An arginine on a helix of the bacterial DNA repair protein RadC, from Bacillota, marks the site studied here. It stands beside a hydrophobic patch of phenylalanine, leucine and methionine side chains, and the starting design, a 67-residue minibinder, lies across both. Every structure and binding outcome below comes from prediction, with nothing measured in an experiment.

Target sequence, possibly one domain of the protein: MNSKKVSSPEDANQIVQTVLDLNNEAVEKFGILTLDSRNVVAGIHVLAIGTLNAELIHPREVFKAAILNNAASIVLFHNHPSGDPTPSEEDIEITQRIVEAGHLMMIEVLDHIITGDGKYCSMAEQGLLNRGQSEPEK

Starting binder: LAEEFLELARALARGEPVDFDGEELVFYYDDDDESPEERYMESSLRLLDMVAADPEDFMRRLRRWRR

The binder's second helix runs past the arginine, target R60, and its neighbours F63, K64, I67 and L68. Its first helix meets target L104, M105 and M106. Each variant is made from the best design so far and compared with it.

## Variant 1: position 48

The swap is L to R at position 48, on the binder's second helix, where the leucine packs against target F63, A101 and M105. It is predicted to weaken binding severely, and the starting design stays.

No reliable bound arrangement emerges, so there are no new contacts to describe. The likely problem is a positive charge placed among nonpolar side chains, where it would shed water without finding an acidic partner.

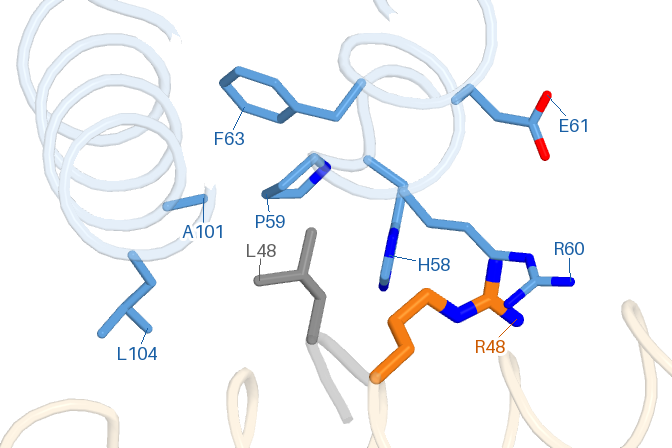
L to R at position 48, laid onto the earlier design's pose near target R60, F63, A101 and L104, with the old side chain gray, the new one orange and target residues blue. Dashes in these pictures mark polar contacts in a single prediction; the description keeps to bonds found in a majority of the models.

## Variant 2: positions 44 and 51

This variant combines S to Q at position 44 with V to Y at position 51, both on the second helix. The serine touches target M105 and the valine touches target L104. The pair outperforms the start in silico, and both swaps are carried forward.

Binder Q44 still rests on M105. Binder Y51 packs against target E100 and hydrogen bonds to it and to the backbone of target R97. Binder L48 gains contact with target P59 and binder M59 with target E100, while binder L45 leaves target F63. Tyrosine's reach and hydroxyl plausibly suit this polar rim, though the gain cannot be assigned to either swap alone.

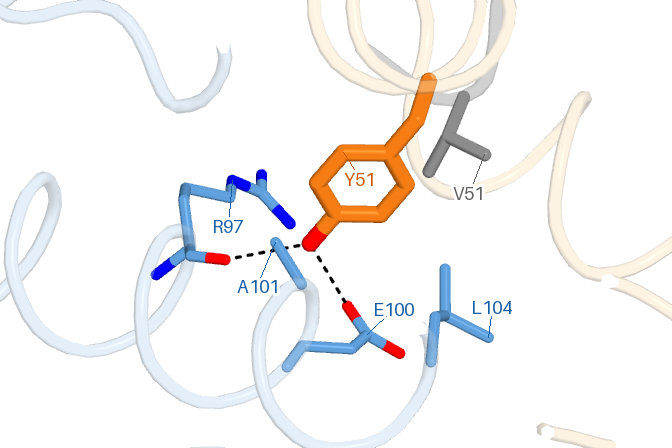
V to Y at position 51, with target R97, E100, A101 and L104.

## Variant 3: position 42

E to D at position 42 shortens a second-helix side chain that forms a salt bridge with target R60. The variant underperforms in silico and is dropped.

The aspartate keeps the salt bridge, but binder Y51 loses its bond to the target R97 backbone and picks up target L104, and binder M59 leaves target E100. A shorter acid may need the helix to shift to reach R60. Aspartate is also less comfortable in a helix than glutamate.

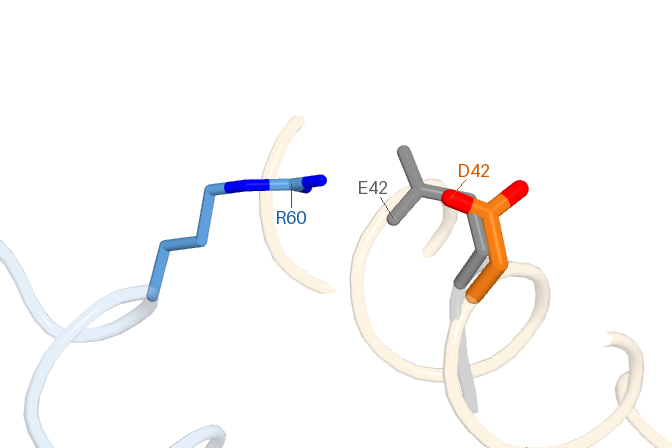
E to D at position 42, with target R60.

## Variant 4: position 5

On the first helix, F to M at position 5 replaces a ring that lies against target L104 and M105. Predicted binding weakens, so the phenylalanine stays.

The methionine touches L104 but misses M105, while binder Y51 adds contacts with target A101 and L104. A broad, rigid ring probably covers this hydrophobic surface better than a slender, flexible chain.

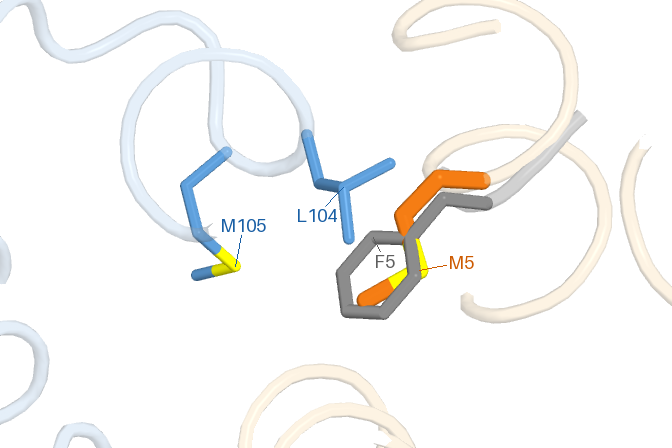
F to M at position 5, with target L104 and M105.

## Variant 5: positions 1 and 46

Here L to F at position 1 comes with R to Y at position 46. The leucine, at the binder's N-terminus, only grazes target L104, and the second-helix arginine only grazes target R60. Together the swaps are predicted to weaken binding, and neither is kept.

Both rings stay peripheral, with binder F1 brushing target L104 and E137 and binder Y46 brushing R60. Binder Y51 gains L104 but loses its bond to the target R97 backbone, and binder L48 and M59 lose target M105 and E100, respectively. The added bulk may unsettle the fit, but which swap does so is unclear.

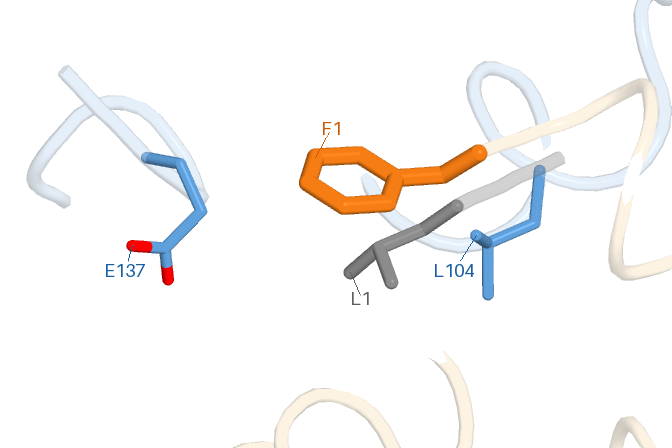
L to F at position 1, with target L104 and E137.

## Variant 6: position 30

D to E at position 30 lengthens an acid in a binder loop that has no lasting contact with the target. Predicted binding is essentially unchanged, and the swap is not adopted.

The glutamate also stays clear of the target. Keeping the same charge away from the interface would be expected to matter little.

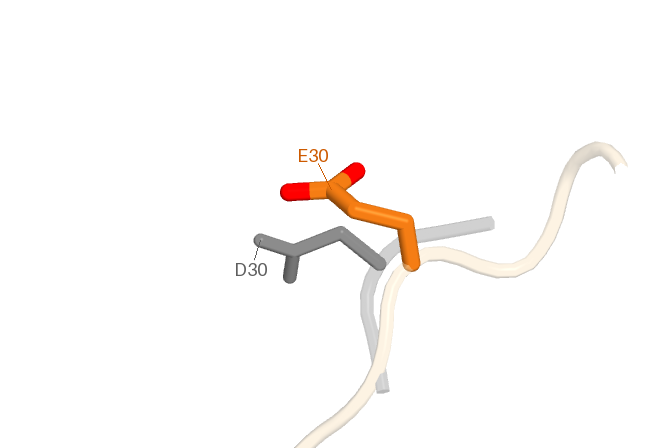
D to E at position 30, with no target residue near enough to draw.

## Variant 7: position 2

A to Y at position 2 puts a large ring on the first helix, where the alanine sits against target L104 and M106. This variant underperforms the best design so far in silico and is set aside.

The tyrosine packs on target H103 and L104 and gives up M106. Binder Y51 gains target A101 and L104 but loses its bond to the target R97 backbone, and binder M59 leaves target E100. Alanine's small size may let the helix settle closer to the target.

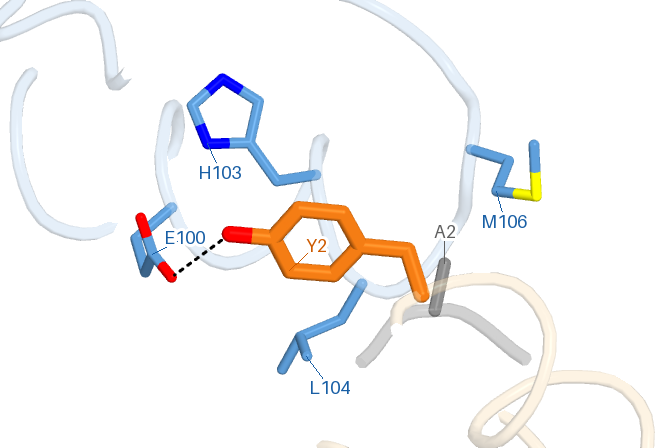
A to Y at position 2, with target E100, H103, L104 and M106.

## Variant 8: positions 5 and 45

The swaps are F to L at position 5 and L to A at position 45. The phenylalanine covers target L104 and M105. The second-helix leucine packs against target R60 and K64, and makes a backbone hydrogen bond with R60. The combination is predicted to weaken binding sharply and is discarded.

The binder no longer takes up a dependable position on the target. Both swaps remove nonpolar bulk, on different helices, which probably leaves too little packing to hold it. Their separate shares are unknown.

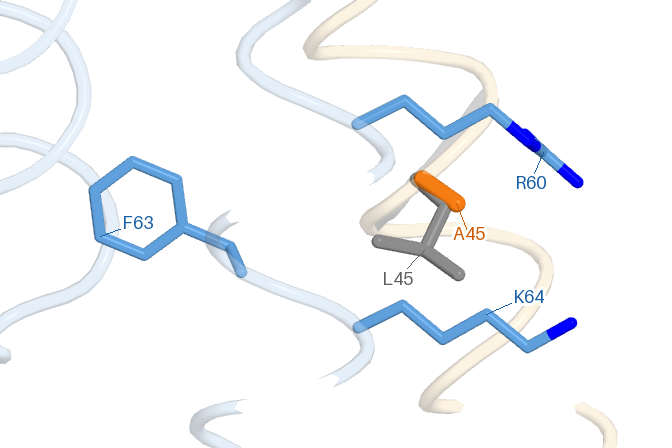
L to A at position 45, laid onto the earlier design's pose, with target R60, F63 and K64.

## Variant 9: position 46

R to L at position 46 removes a positive charge that makes only glancing contact with target R60. The variant performs about equally in silico, and the arginine stays.

The leucine also just skims R60. Removing a like charge might seem helpful, but this position appears too peripheral for it to count.

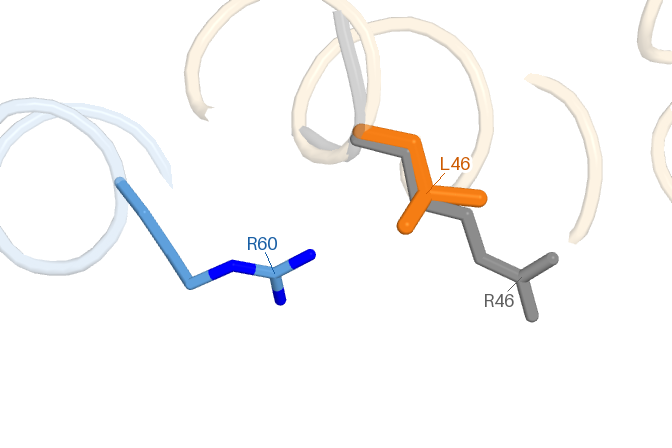
R to L at position 46, with target R60.

## Variant 10: positions 45 and 51

L to M at position 45 is paired with Y to N at position 51. The leucine lies on target R60 and K64, and the tyrosine hydrogen bonds to target E100 and the R97 backbone. The result underperforms in silico, so both swaps are dropped.

Binder M45 packs on target R60, F63 and K64, but without the backbone hydrogen bond. Binder N51 merely brushes target L104, and binder M59 loses target E100. Asparagine seems too short to replace the tyrosine's interactions, though the methionine may contribute to the loss.

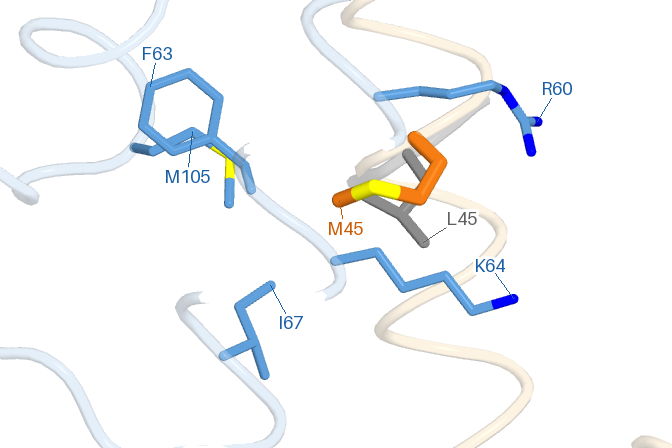
L to M at position 45, with target R60, F63, K64, I67 and M105.

## Variant 11: positions 42 and 45

This variant has E to P at position 42 and L to Y at position 45. The glutamate forms a salt bridge with target R60, and the leucine packs against R60 and K64. A large drop in binding is predicted, and the best design so far stands.

Binder P42 makes no steady target contact, while binder Y45 reaches target R60, K64 and I67. Binder M41 loses target L68, and binder L48 trades target P59 for R60. Proline removes the charge and cannot donate a helical backbone hydrogen bond, so it is a likely cause, but crowding by the tyrosine is also possible.

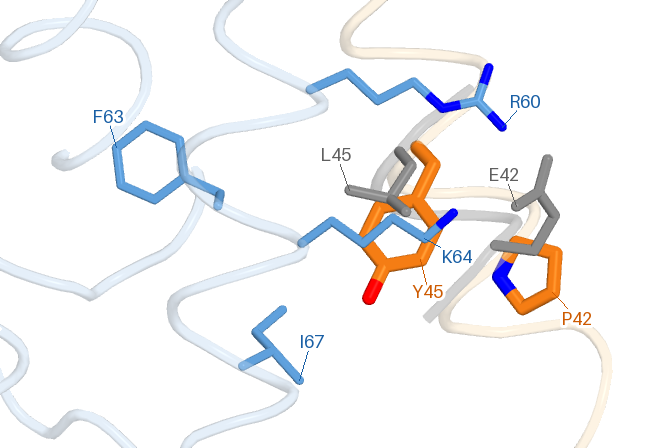
L to Y at position 45 and E to P at position 42, with target R60, F63, K64 and I67.

## Variant 12: position 49

D to Q at position 49 neutralizes a second-helix acid that packs against target R60 and forms a salt bridge with it. The swap is predicted to weaken binding and is not kept.

The glutamine still touches R60 and hydrogen bonds to it, while binder L48 loses target P59. A neutral hydrogen bond apparently does not replace the attraction between opposite charges.

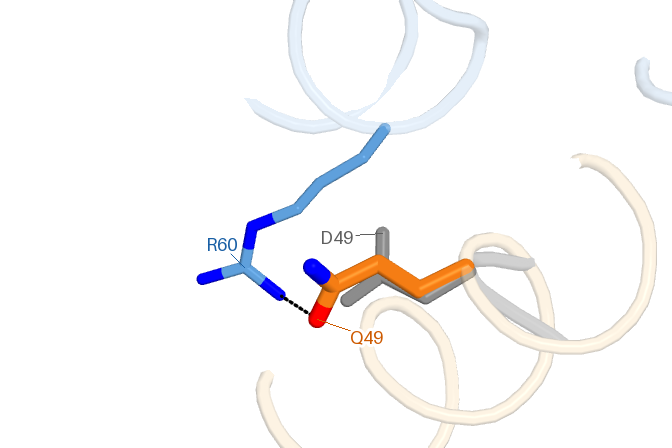
D to Q at position 49, with target R60.

## Variant 13: position 6

L to M at position 6 changes a first-helix residue that rests on target M106. The variant outperforms in silico and becomes the best design so far.

The methionine packs against the same partner, so the contacts do not explain the gain. Its unbranched, flexible chain may fit this loop residue more closely.

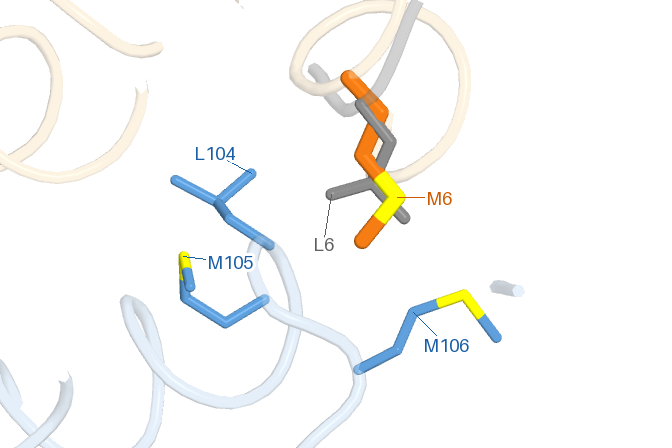
L to M at position 6, with target L104, M105 and M106.

## Variant 14: positions 29 and 40

Y to F at position 29, in a loop, accompanies Y to F at position 40, on the second helix. Neither tyrosine touches the target consistently. The pair is predicted to strengthen binding, and both swaps are carried forward.

The phenylalanines make no steady target contact either. Losing the hydroxyls might improve the binder's own packing, but that is a guess, and the two effects are not separated.

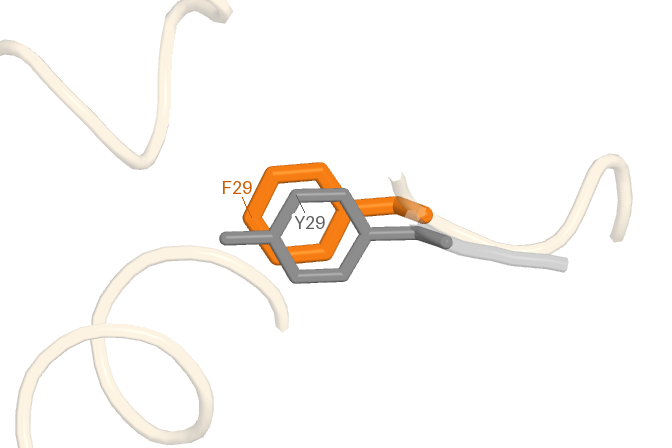
Y to F at position 29, with no target residue near enough to draw.

## Variant 15: positions 2 and 56

The swaps are A to Q at position 2 and E to W at position 56. The alanine touches target L104 and M106, and the glutamate, on the third helix, forms a salt bridge with target R97. This combination underperforms in silico and is dropped.

Binder Q2 keeps the alanine's partners, packs on target H103 and hydrogen bonds to its backbone. Binder W56 has no lasting target contact. The lost salt bridge may outweigh the new contacts, although the glutamine could itself be unfavorable.

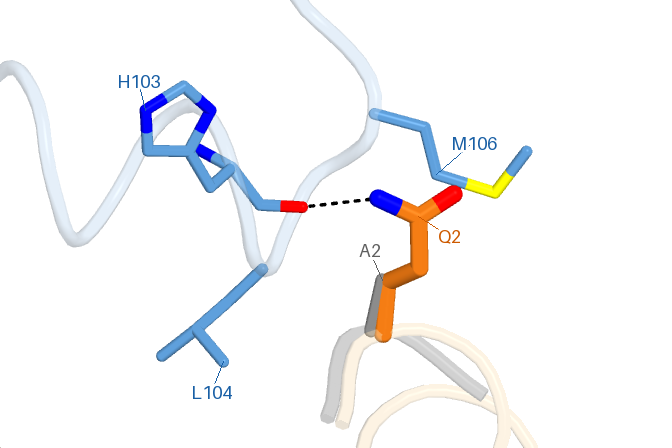
A to Q at position 2, with target H103, L104 and M106.

## Variant 16: positions 2 and 56

A to T at position 2 now joins E to W at position 56, again replacing the alanine on target L104 and M106 and the glutamate paired with target R97. Predicted binding weakens greatly, and neither swap is kept.

Binder T2 hydrogen bonds to the target H103 backbone and touches M106, but loses L104. The tryptophan again finds no partner. Since only position 2 differs from variant 15, threonine appears less suitable than glutamine, perhaps because its branched side chain fits the helix and L104 poorly.

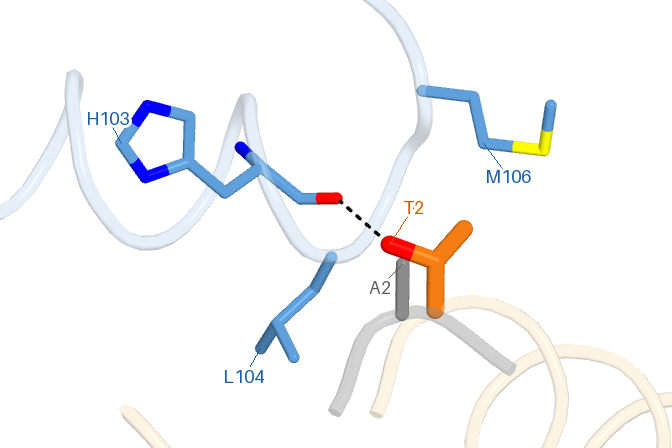
A to T at position 2, with target H103, L104 and M106.

## Variant 17: position 32

D to E at position 32 alters a binder loop residue with no stable target contact. It makes no clear difference in silico, and the aspartate stays.

The glutamate likewise finds no partner on the target, which fits the unchanged result.

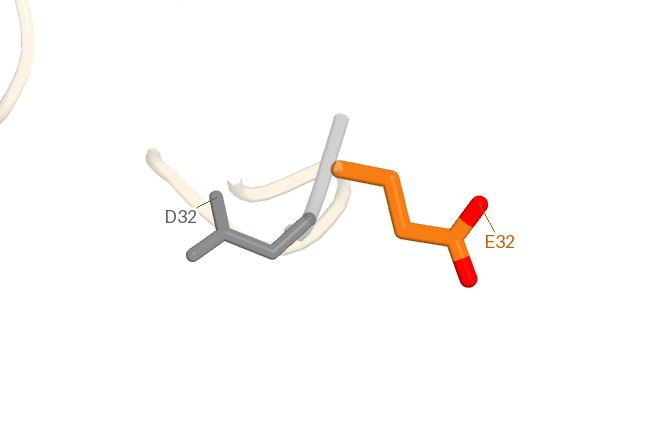
D to E at position 32, with no target residue near enough to draw.

## Variant 18: position 30

D to E at position 30, where the loop aspartate has no steady target contact, is tried again on the updated design. Predicted binding holds about level, and the swap is left out.

As in variant 6, the longer acid does not engage the target, so little change would be expected.

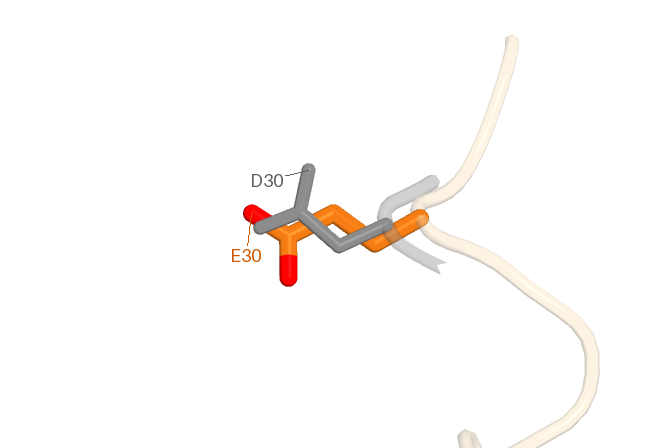
D to E at position 30, with no target residue near enough to draw.

## The resulting design

The best design overall is variant 14. It carries L to M at position 6, Y to F at positions 29 and 40, S to Q at position 44 and V to Y at position 51. It far outperforms the start in silico, and its interface is predicted with confidence.

Final binder: LAEEFMELARALARGEPVDFDGEELVFYFDDDDESPEERFMESQLRLLDMYAADPEDFMRRLRRWRR

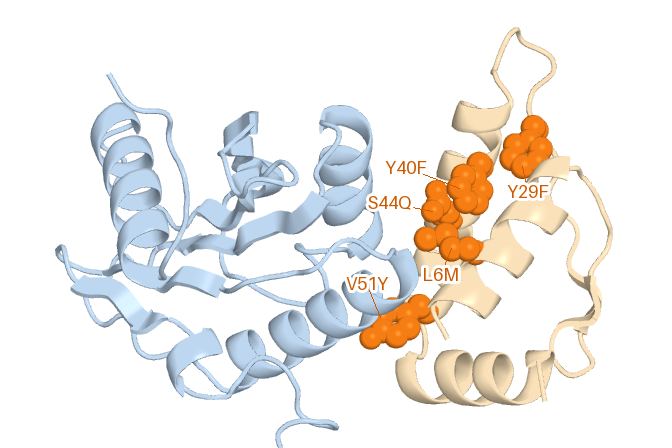
The whole final complex, with the target pale blue, the binder pale orange and side chains that differ from the start as orange spheres.

## What the target wants

The predictions favor a hydrophobic center with polar partners around it. Binder L48 sits against target P59, F63, A101 and M105, while binder L45 lies along target R60 and K64 and binder M41 covers target I67 and L68. On the first helix, they favor a small alanine at position 2, phenylalanine at 5 and methionine at 6 against target L104, M105 and M106.

At the rim, they favor acids facing the target's arginines: binder E42 and D49 for R60, and probably binder E56 for R97. Tyrosine at binder position 51 reaches target R97 and E100. The evidence for positions 45, 51 and 56 comes only from combined swaps, as does that for Q44 and the non-contacting F29 and F40.

The modelled results argue against a positive charge at binder position 48, a bulky residue at 2, loss of the ring at 5, a shorter acid at 42 and a neutral amide at 49. Proline in the second helix is also suspect. Exchanging one acid for another at loop positions 30 and 32 is predicted to change little.